Biochemist: How does a minibinder grip a site on the head-tail adaptor protein where exposed strands mix hydrophobic side chains with charges of both signs? Covering such a surface means displacing water from polar groups, which then need new partners.

The target sequence is: MKAGLLREILEFREEVKSQDRNGFVSNRYETVLTCKASRRKMSAVADKSGVNAMEQFIGSIIVFQVRNYPAIKENQRVVYRGVEYAIKMIDPQRDNTLVITLEKLNT

The 93-residue starting binder is: SEEEIIEIIKILLEILERILKSPRYQKDSVEYSVDDILEIAGNNPTKETLELMKKAKKIFLEILKKFPDKTAPYLLASLENIIRFIKKQLAQQ

Backbone model:
């Protein structure tokens, strides 16, 4: 992956269990990785991941390519331009990058 | 192009600034970003790159002030070495 193509910033967040002194457990997400990413065109990804035209049209699905950082895991959430997404798929590539399909969270 | 290189370095600087403002130390994010900055700047020794590298060093030092890290001196030394390298290249023009 060429550095000149990595113009977006993603924050990968994972759940951190917290418990107050009364024993109440709450979950929150903390950022564990902030990295460069390249946004992929939906048509190119649809050929490989099966993203349907309706999801592409309404913008609920976006796709990025990132380096294969060991910290990236499927149960994490991704923040992009202040919007939080769930990871729907991680598709490893032959060039040791990941293509990550994200779905916007409705909260 | 030089414009694209400058843009990428500025993105990496923004990543470092976000890390500085974060309540949690993202050590791996710092190391990845600094390594990328060093590689790009070392291959493009221009006056604008030099000023961006000075800024990178400043932000990195603020991160280390907020999040002390005993393994950081190697990265600081690398930043200083690249700044010195670029200054030497510019002086030969």

Structural biologist: We can compare each candidate with the incumbent, the best design so far. All structures and outcomes here are predictions, with no measured affinities behind them.

Biochemist: What does the binder change D36N do?

Structural biologist: Asp36, in the binder's second helix, forms salt bridges with target Lys36 and Arg67. The change brings a large predicted loss, and the binder cannot be placed reliably. Asparagine has nearly the same shape but is neutral, so the negative charge probably matters.

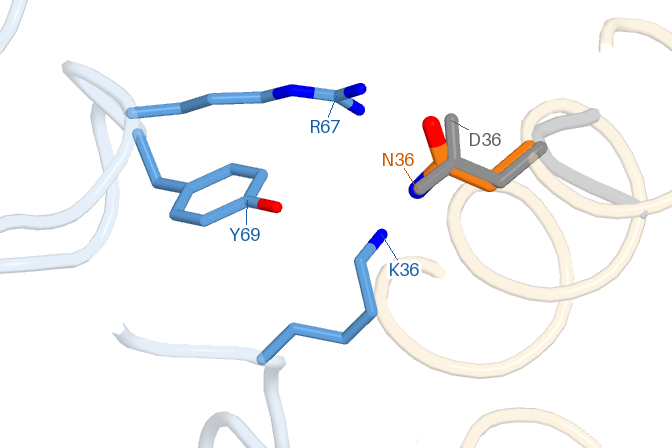
D36N is overlaid on the incumbent's pose, with the old side chain gray, the new one orange, and target Lys36, Arg67 and Tyr69 blue. Each close-up shows one of several predicted models, with close polar atoms joined by dashes; a bond that most other predictions lack is treated as absent in the text.

Biochemist: And Q26S/D36V?

Structural biologist: Besides Asp36, this changes Gln26, a binder loop residue that rests against target Thr31 and hydrogen-bonds to Thr34, including its backbone. The calculation strongly disfavors the pair and yields no dependable pose. Serine may be too short and valine lacks the charge, but their effects cannot be separated.

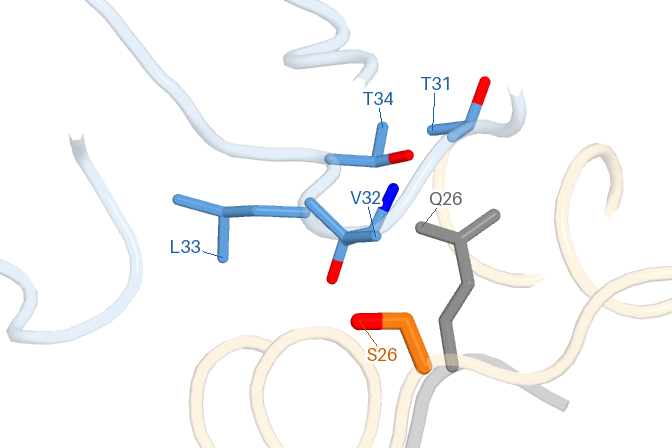
Q26S is overlaid on the incumbent's pose beside target Thr31 through Thr34.

Biochemist: What about Q26D alone?

Structural biologist: Replacing the glutamine that bonds to target Thr34 gives a large predicted loss, with the binding geometry unresolved. Aspartate is shorter and its side chain cannot donate a hydrogen bond, so it likely fails to reproduce those links.

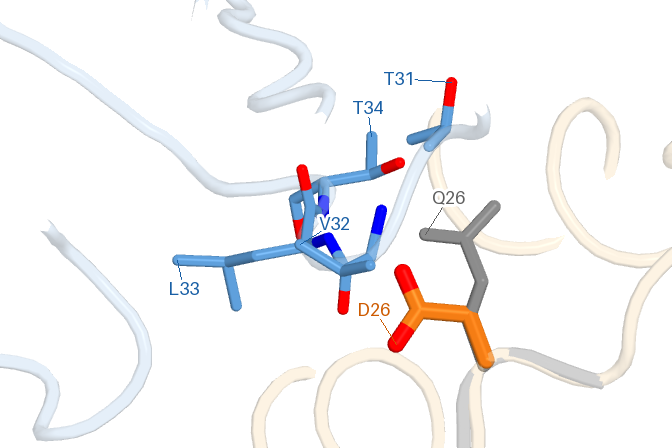
Q26D is overlaid on the incumbent's pose near target Thr31 through Thr34.

Biochemist: How does E14N fare?

Structural biologist: Glu14, in the binder's first helix, lies against target Ile9. This candidate is disfavored, and its placement is uncertain. Perhaps glutamate's extra methylene supplies packing that asparagine cannot.

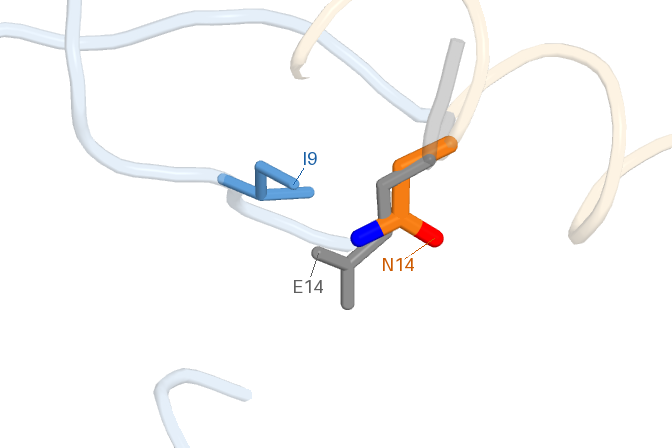
E14N is shown with target Ile9.

Biochemist: What happens with E7K?

Structural biologist: Binder Glu7, on the same helix, packs against target Arg7 and forms a salt bridge with it. The predicted loss is large, and no trustworthy pose emerges. Lysine presumably turns attraction into repulsion.

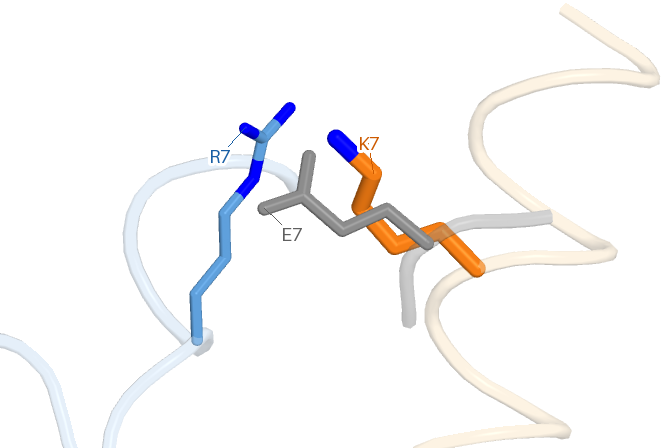
E7K appears beside target Arg7.

Biochemist: And I11K/I40P?

Structural biologist: Ile11, in the binder's first helix, nestles among target Arg7, Ile9 and Lys36, while binder Ile40, in the second, makes no consistent target contact. The pair is heavily disfavored, with no clear docking arrangement. Lysine would bring positive charge to a basic patch, and proline could disrupt the helix. Either might be responsible.

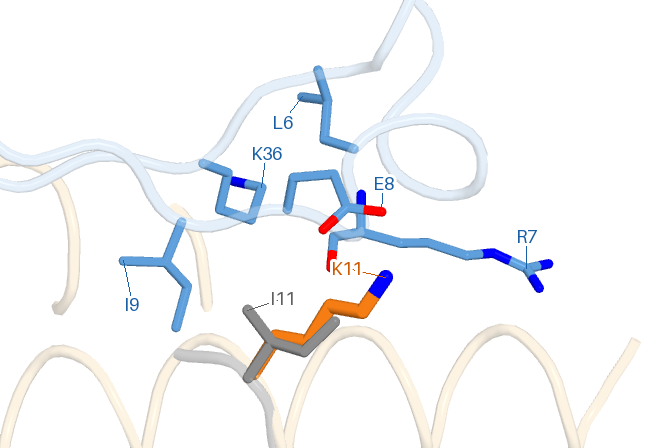
I11K is overlaid on the incumbent's pose near target Arg7, Ile9 and Lys36.

Biochemist: What does Y32D do?

Structural biologist: Tyr32, in the binder's second helix, leans on target Leu33 and Tyr69. The change gives a predicted gain, and this candidate becomes the incumbent. Asp32 forms a salt bridge with target Arg67, and both touches and hydrogen-bonds to Tyr69. A small acid seems to suit these polar partners better than a ring does.

Other contacts shift too. Binder Arg18, Arg24 and Gln26 gain packing against target Thr34, Val32 and Leu33, respectively, while binder Glu7, Ile8 and Gln26 lose packing against target Arg7, Ala3 and Thr31.

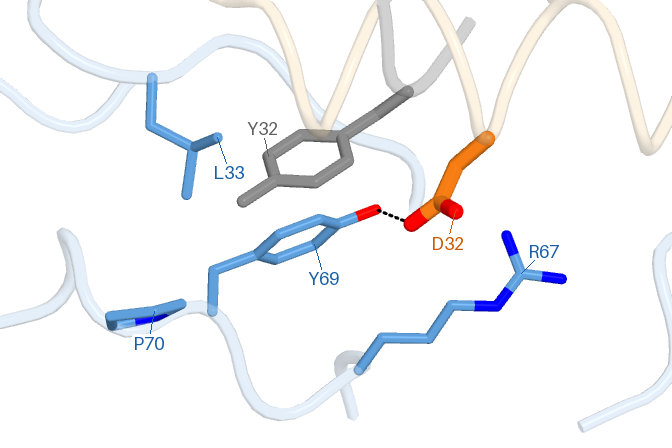
Y32D is shown among target Leu33, Arg67, Tyr69 and Pro70.

Biochemist: With binder Asp32 carried forward, what about S29M?

Structural biologist: Ser29, in the binder's second helix, hydrogen-bonds to the backbone of target Thr34. A large predicted loss follows, without a reliable pose. Methionine has no hydroxyl and may be too bulky so close to the strand.

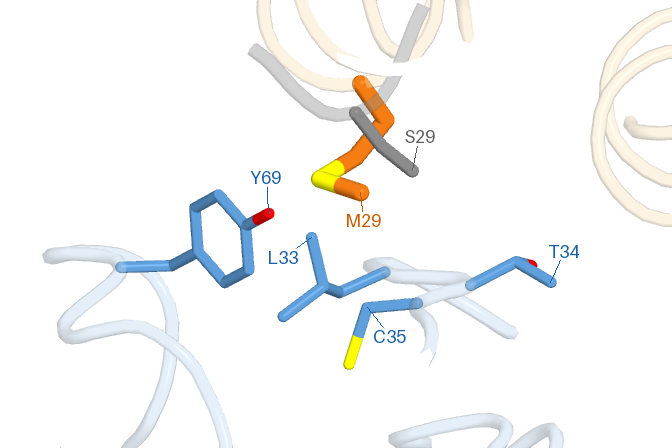
S29M appears with target Leu33, Thr34, Cys35 and Tyr69.

Biochemist: How about I19Y/R24D?

Structural biologist: Ile19, in the binder's first helix, only grazes target Thr34. Binder Arg24, in the loop, forms salt bridges with target Glu14 and Glu30 and rests on Val32. The calculation strongly disfavors this candidate and cannot settle its position. Aspartate facing those glutamates is a plausible cause, though tyrosine's bulk could contribute.

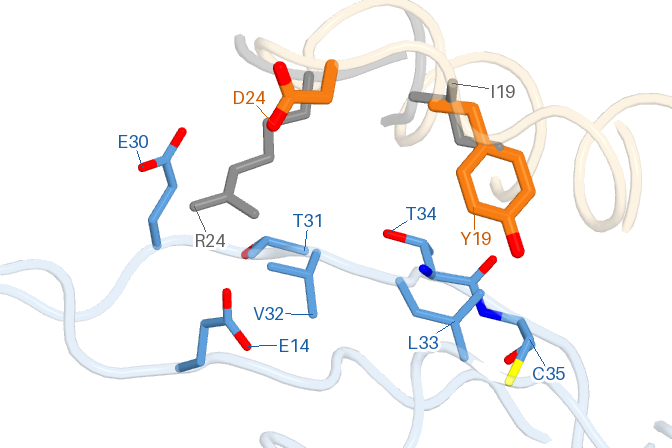
I19Y/R24D is overlaid on the incumbent's pose near target Glu14, Glu30, Val32 and Thr34.

Biochemist: What comes of Q26G?

Structural biologist: Binder Gln26 now lies against target Val32 and Leu33 while keeping its hydrogen bonds to Thr34. Glycine produces a large predicted loss and an ill-defined complex. Removing the side chain probably sacrifices those contacts and may loosen the loop.

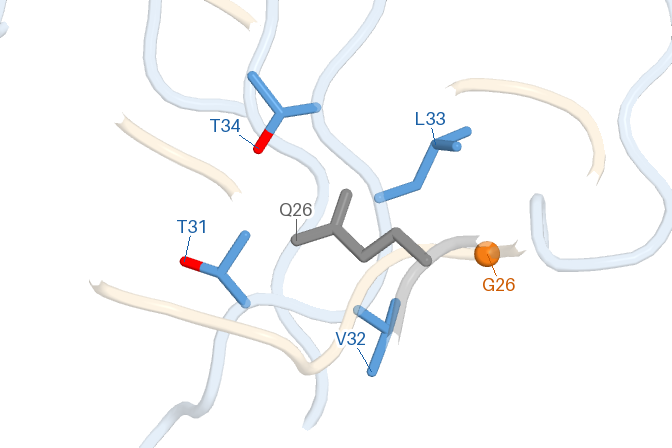
Q26G is overlaid on the incumbent's pose along target Thr31 through Thr34.

Biochemist: And R18D?

Structural biologist: Arg18, in the binder's first helix, lies across target Ile9 and Thr34 and forms a salt bridge with target Glu11. The change is strongly disfavored, leaving no credible pose. Aspartate likely lacks the reach for that packing, and its charge would repel the glutamate.

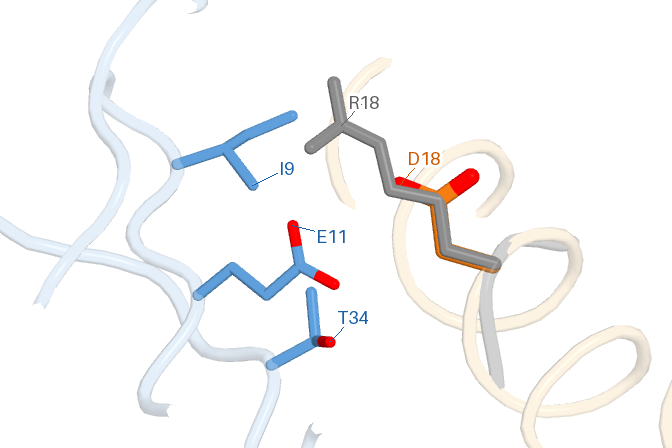
R18D is shown with target Ile9, Glu11 and Thr34.

Biochemist: What about R18L at the same position?

Structural biologist: This replaces the same arginine, with its packing and salt bridge, and the predicted loss is again large. Leucine keeps contact with target Thr34 but not with Ile9 or Glu11. Since a neutral residue also suffers, repulsion cannot be the whole story: the position appears to need arginine's length, its positive charge, or both.

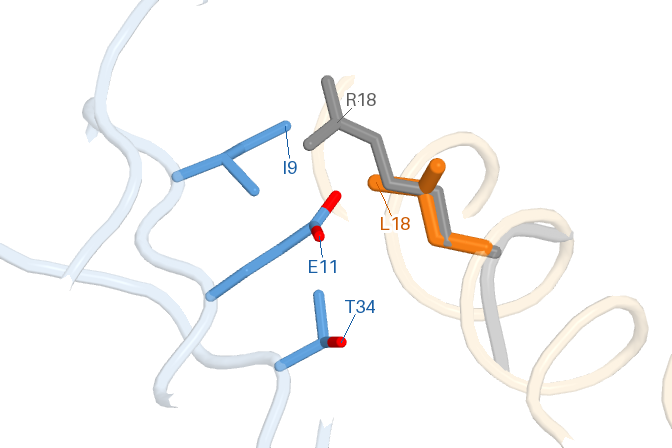
R18L appears beside target Ile9, Glu11 and Thr34.

Biochemist: How does D36T compare?

Structural biologist: In the incumbent, binder Asp36 touches target Ala3 as well as bridging Lys36 and Arg67. Threonine is heavily disfavored, and its contacts cannot be assigned. Like asparagine and valine, it is uncharged, which again points to the carboxylate.

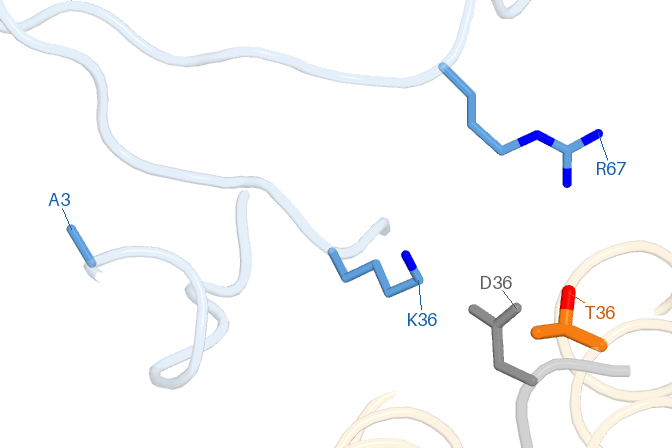
D36T is shown with target Ala3, Lys36 and Arg67.

Biochemist: What does E39F do?

Structural biologist: Glu39, in the binder's second helix, merely brushes target Ala3. The result is a large predicted loss. Phenylalanine finds no stable target contact, and binder Asp36 loses its packing against Ala3. These small differences do not explain so large an effect.

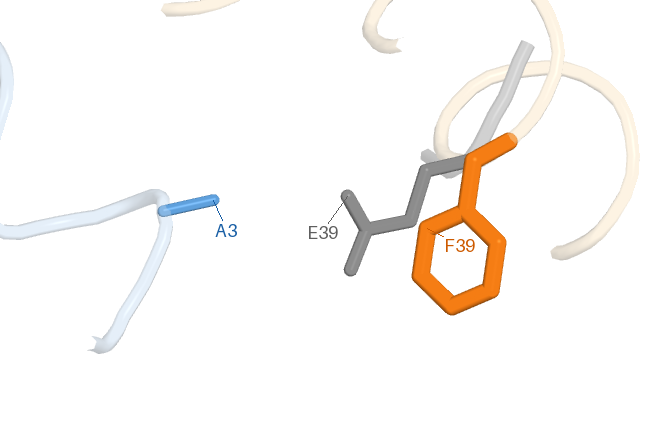
E39F appears with target Ala3.

Biochemist: And Q26D, now alongside binder Asp32?

Structural biologist: Here the glutamine contacts target Val32, Leu33 and Thr34. The calculation again strongly disfavors aspartate and offers no firm pose. Every replacement tried is shorter and lacks the amide, suggesting that glutamine's reach and hydrogen bonding suit this strand.

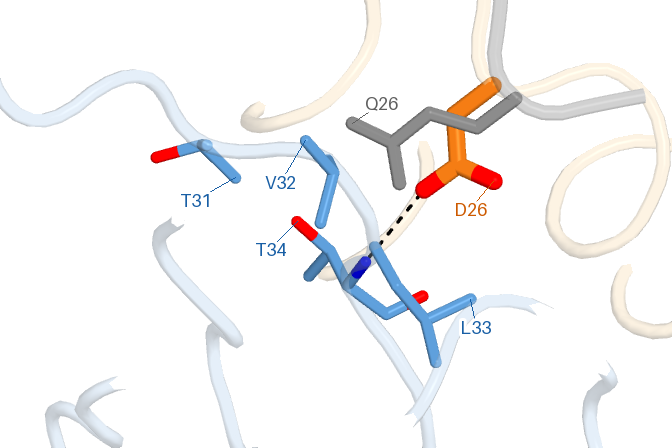
Q26D is shown beside target Thr31 through Thr34.

Biochemist: What happens with I8S?

Structural biologist: Ile8, in the binder's first helix, now sits against target Gly4. Serine is favored by the calculation and joins Asp32 in the new incumbent. It makes only glancing contact with Gly4, so the contacts do not explain the gain. Possibly a small polar residue is easier to accommodate at this edge.

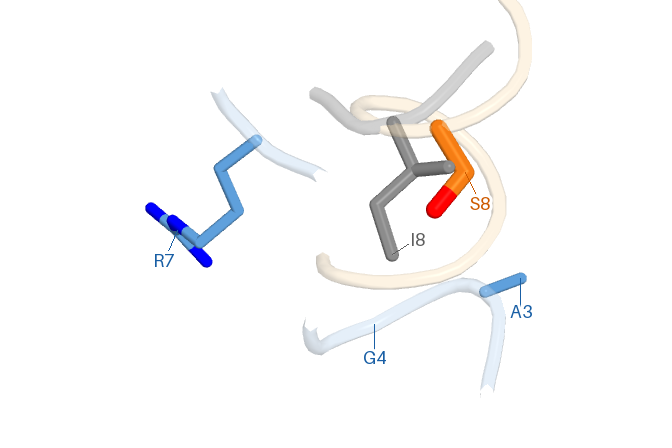
I8S appears near target Ala3, Gly4 and Arg7.

Biochemist: And L12D/D28E?

Structural biologist: Leu12, in the binder's first helix, packs against target Lys36. Binder Asp28, in the second, skims target Leu33, Tyr69, Pro70 and Ala71. Together the changes yield a predicted gain, and both are kept. Asp12 retains the packing and adds a salt bridge to Lys36, while Glu28 settles against Tyr69, although binder Asp32 loses its salt bridge to target Arg67. The new charge pair or glutamate's longer reach could help, but neither change is tested alone.

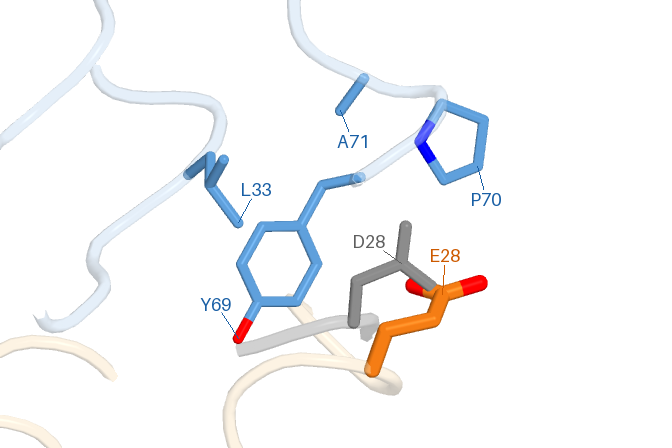
D28E is shown with target Leu33, Tyr69, Pro70 and Ala71.

Biochemist: Which candidate ranks highest overall?

Structural biologist: The one carrying I8S/L12D/D28E/Y32D, which shows a large predicted gain over the start and has a confidently modelled interface.

Its sequence is: SEEEIIESIKIDLEILERILKSPRYQKESVEDSVDDILEIAGNNPTKETLELMKKAKKIFLEILKKFPDKTAPYLLASLENIIRFIKKQLAQQ

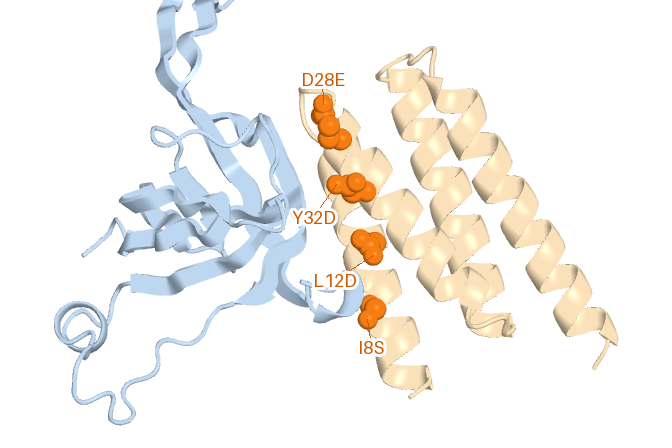
The final complex shows the target in pale blue and the binder in pale orange, with side chains that differ from the start as orange spheres.

Biochemist: So what does this target want from a binder?

Structural biologist: The predictions favor a hydrophobic patch surrounded by matched charges. Binder Ile11 and Ile15 cover target Ile9 and Lys36, with binder Glu14 adding packing on Ile9, though neither isoleucine is varied alone. Acids belong at binder position 7, facing target Arg7, and position 36, facing target Lys36 and Arg67. An acid at binder position 12 also pairs with that lysine. Long basic side chains suit the acidic side, where binder Arg18 meets target Glu11 and binder Arg24 meets target Glu14 and Glu30.

The calculation also favors keeping binder Gln26 and Ser29, which hydrogen-bond to the backbone of target Thr34. It prefers aspartate to tyrosine at binder position 32 and serine to isoleucine at 8, and accommodates glutamate at 28 against target Tyr69. It argues against reversing or neutralizing the key charges, shortening the side chain at 14 or 26, and placing bulky hydrophobic residues at 29 or 39.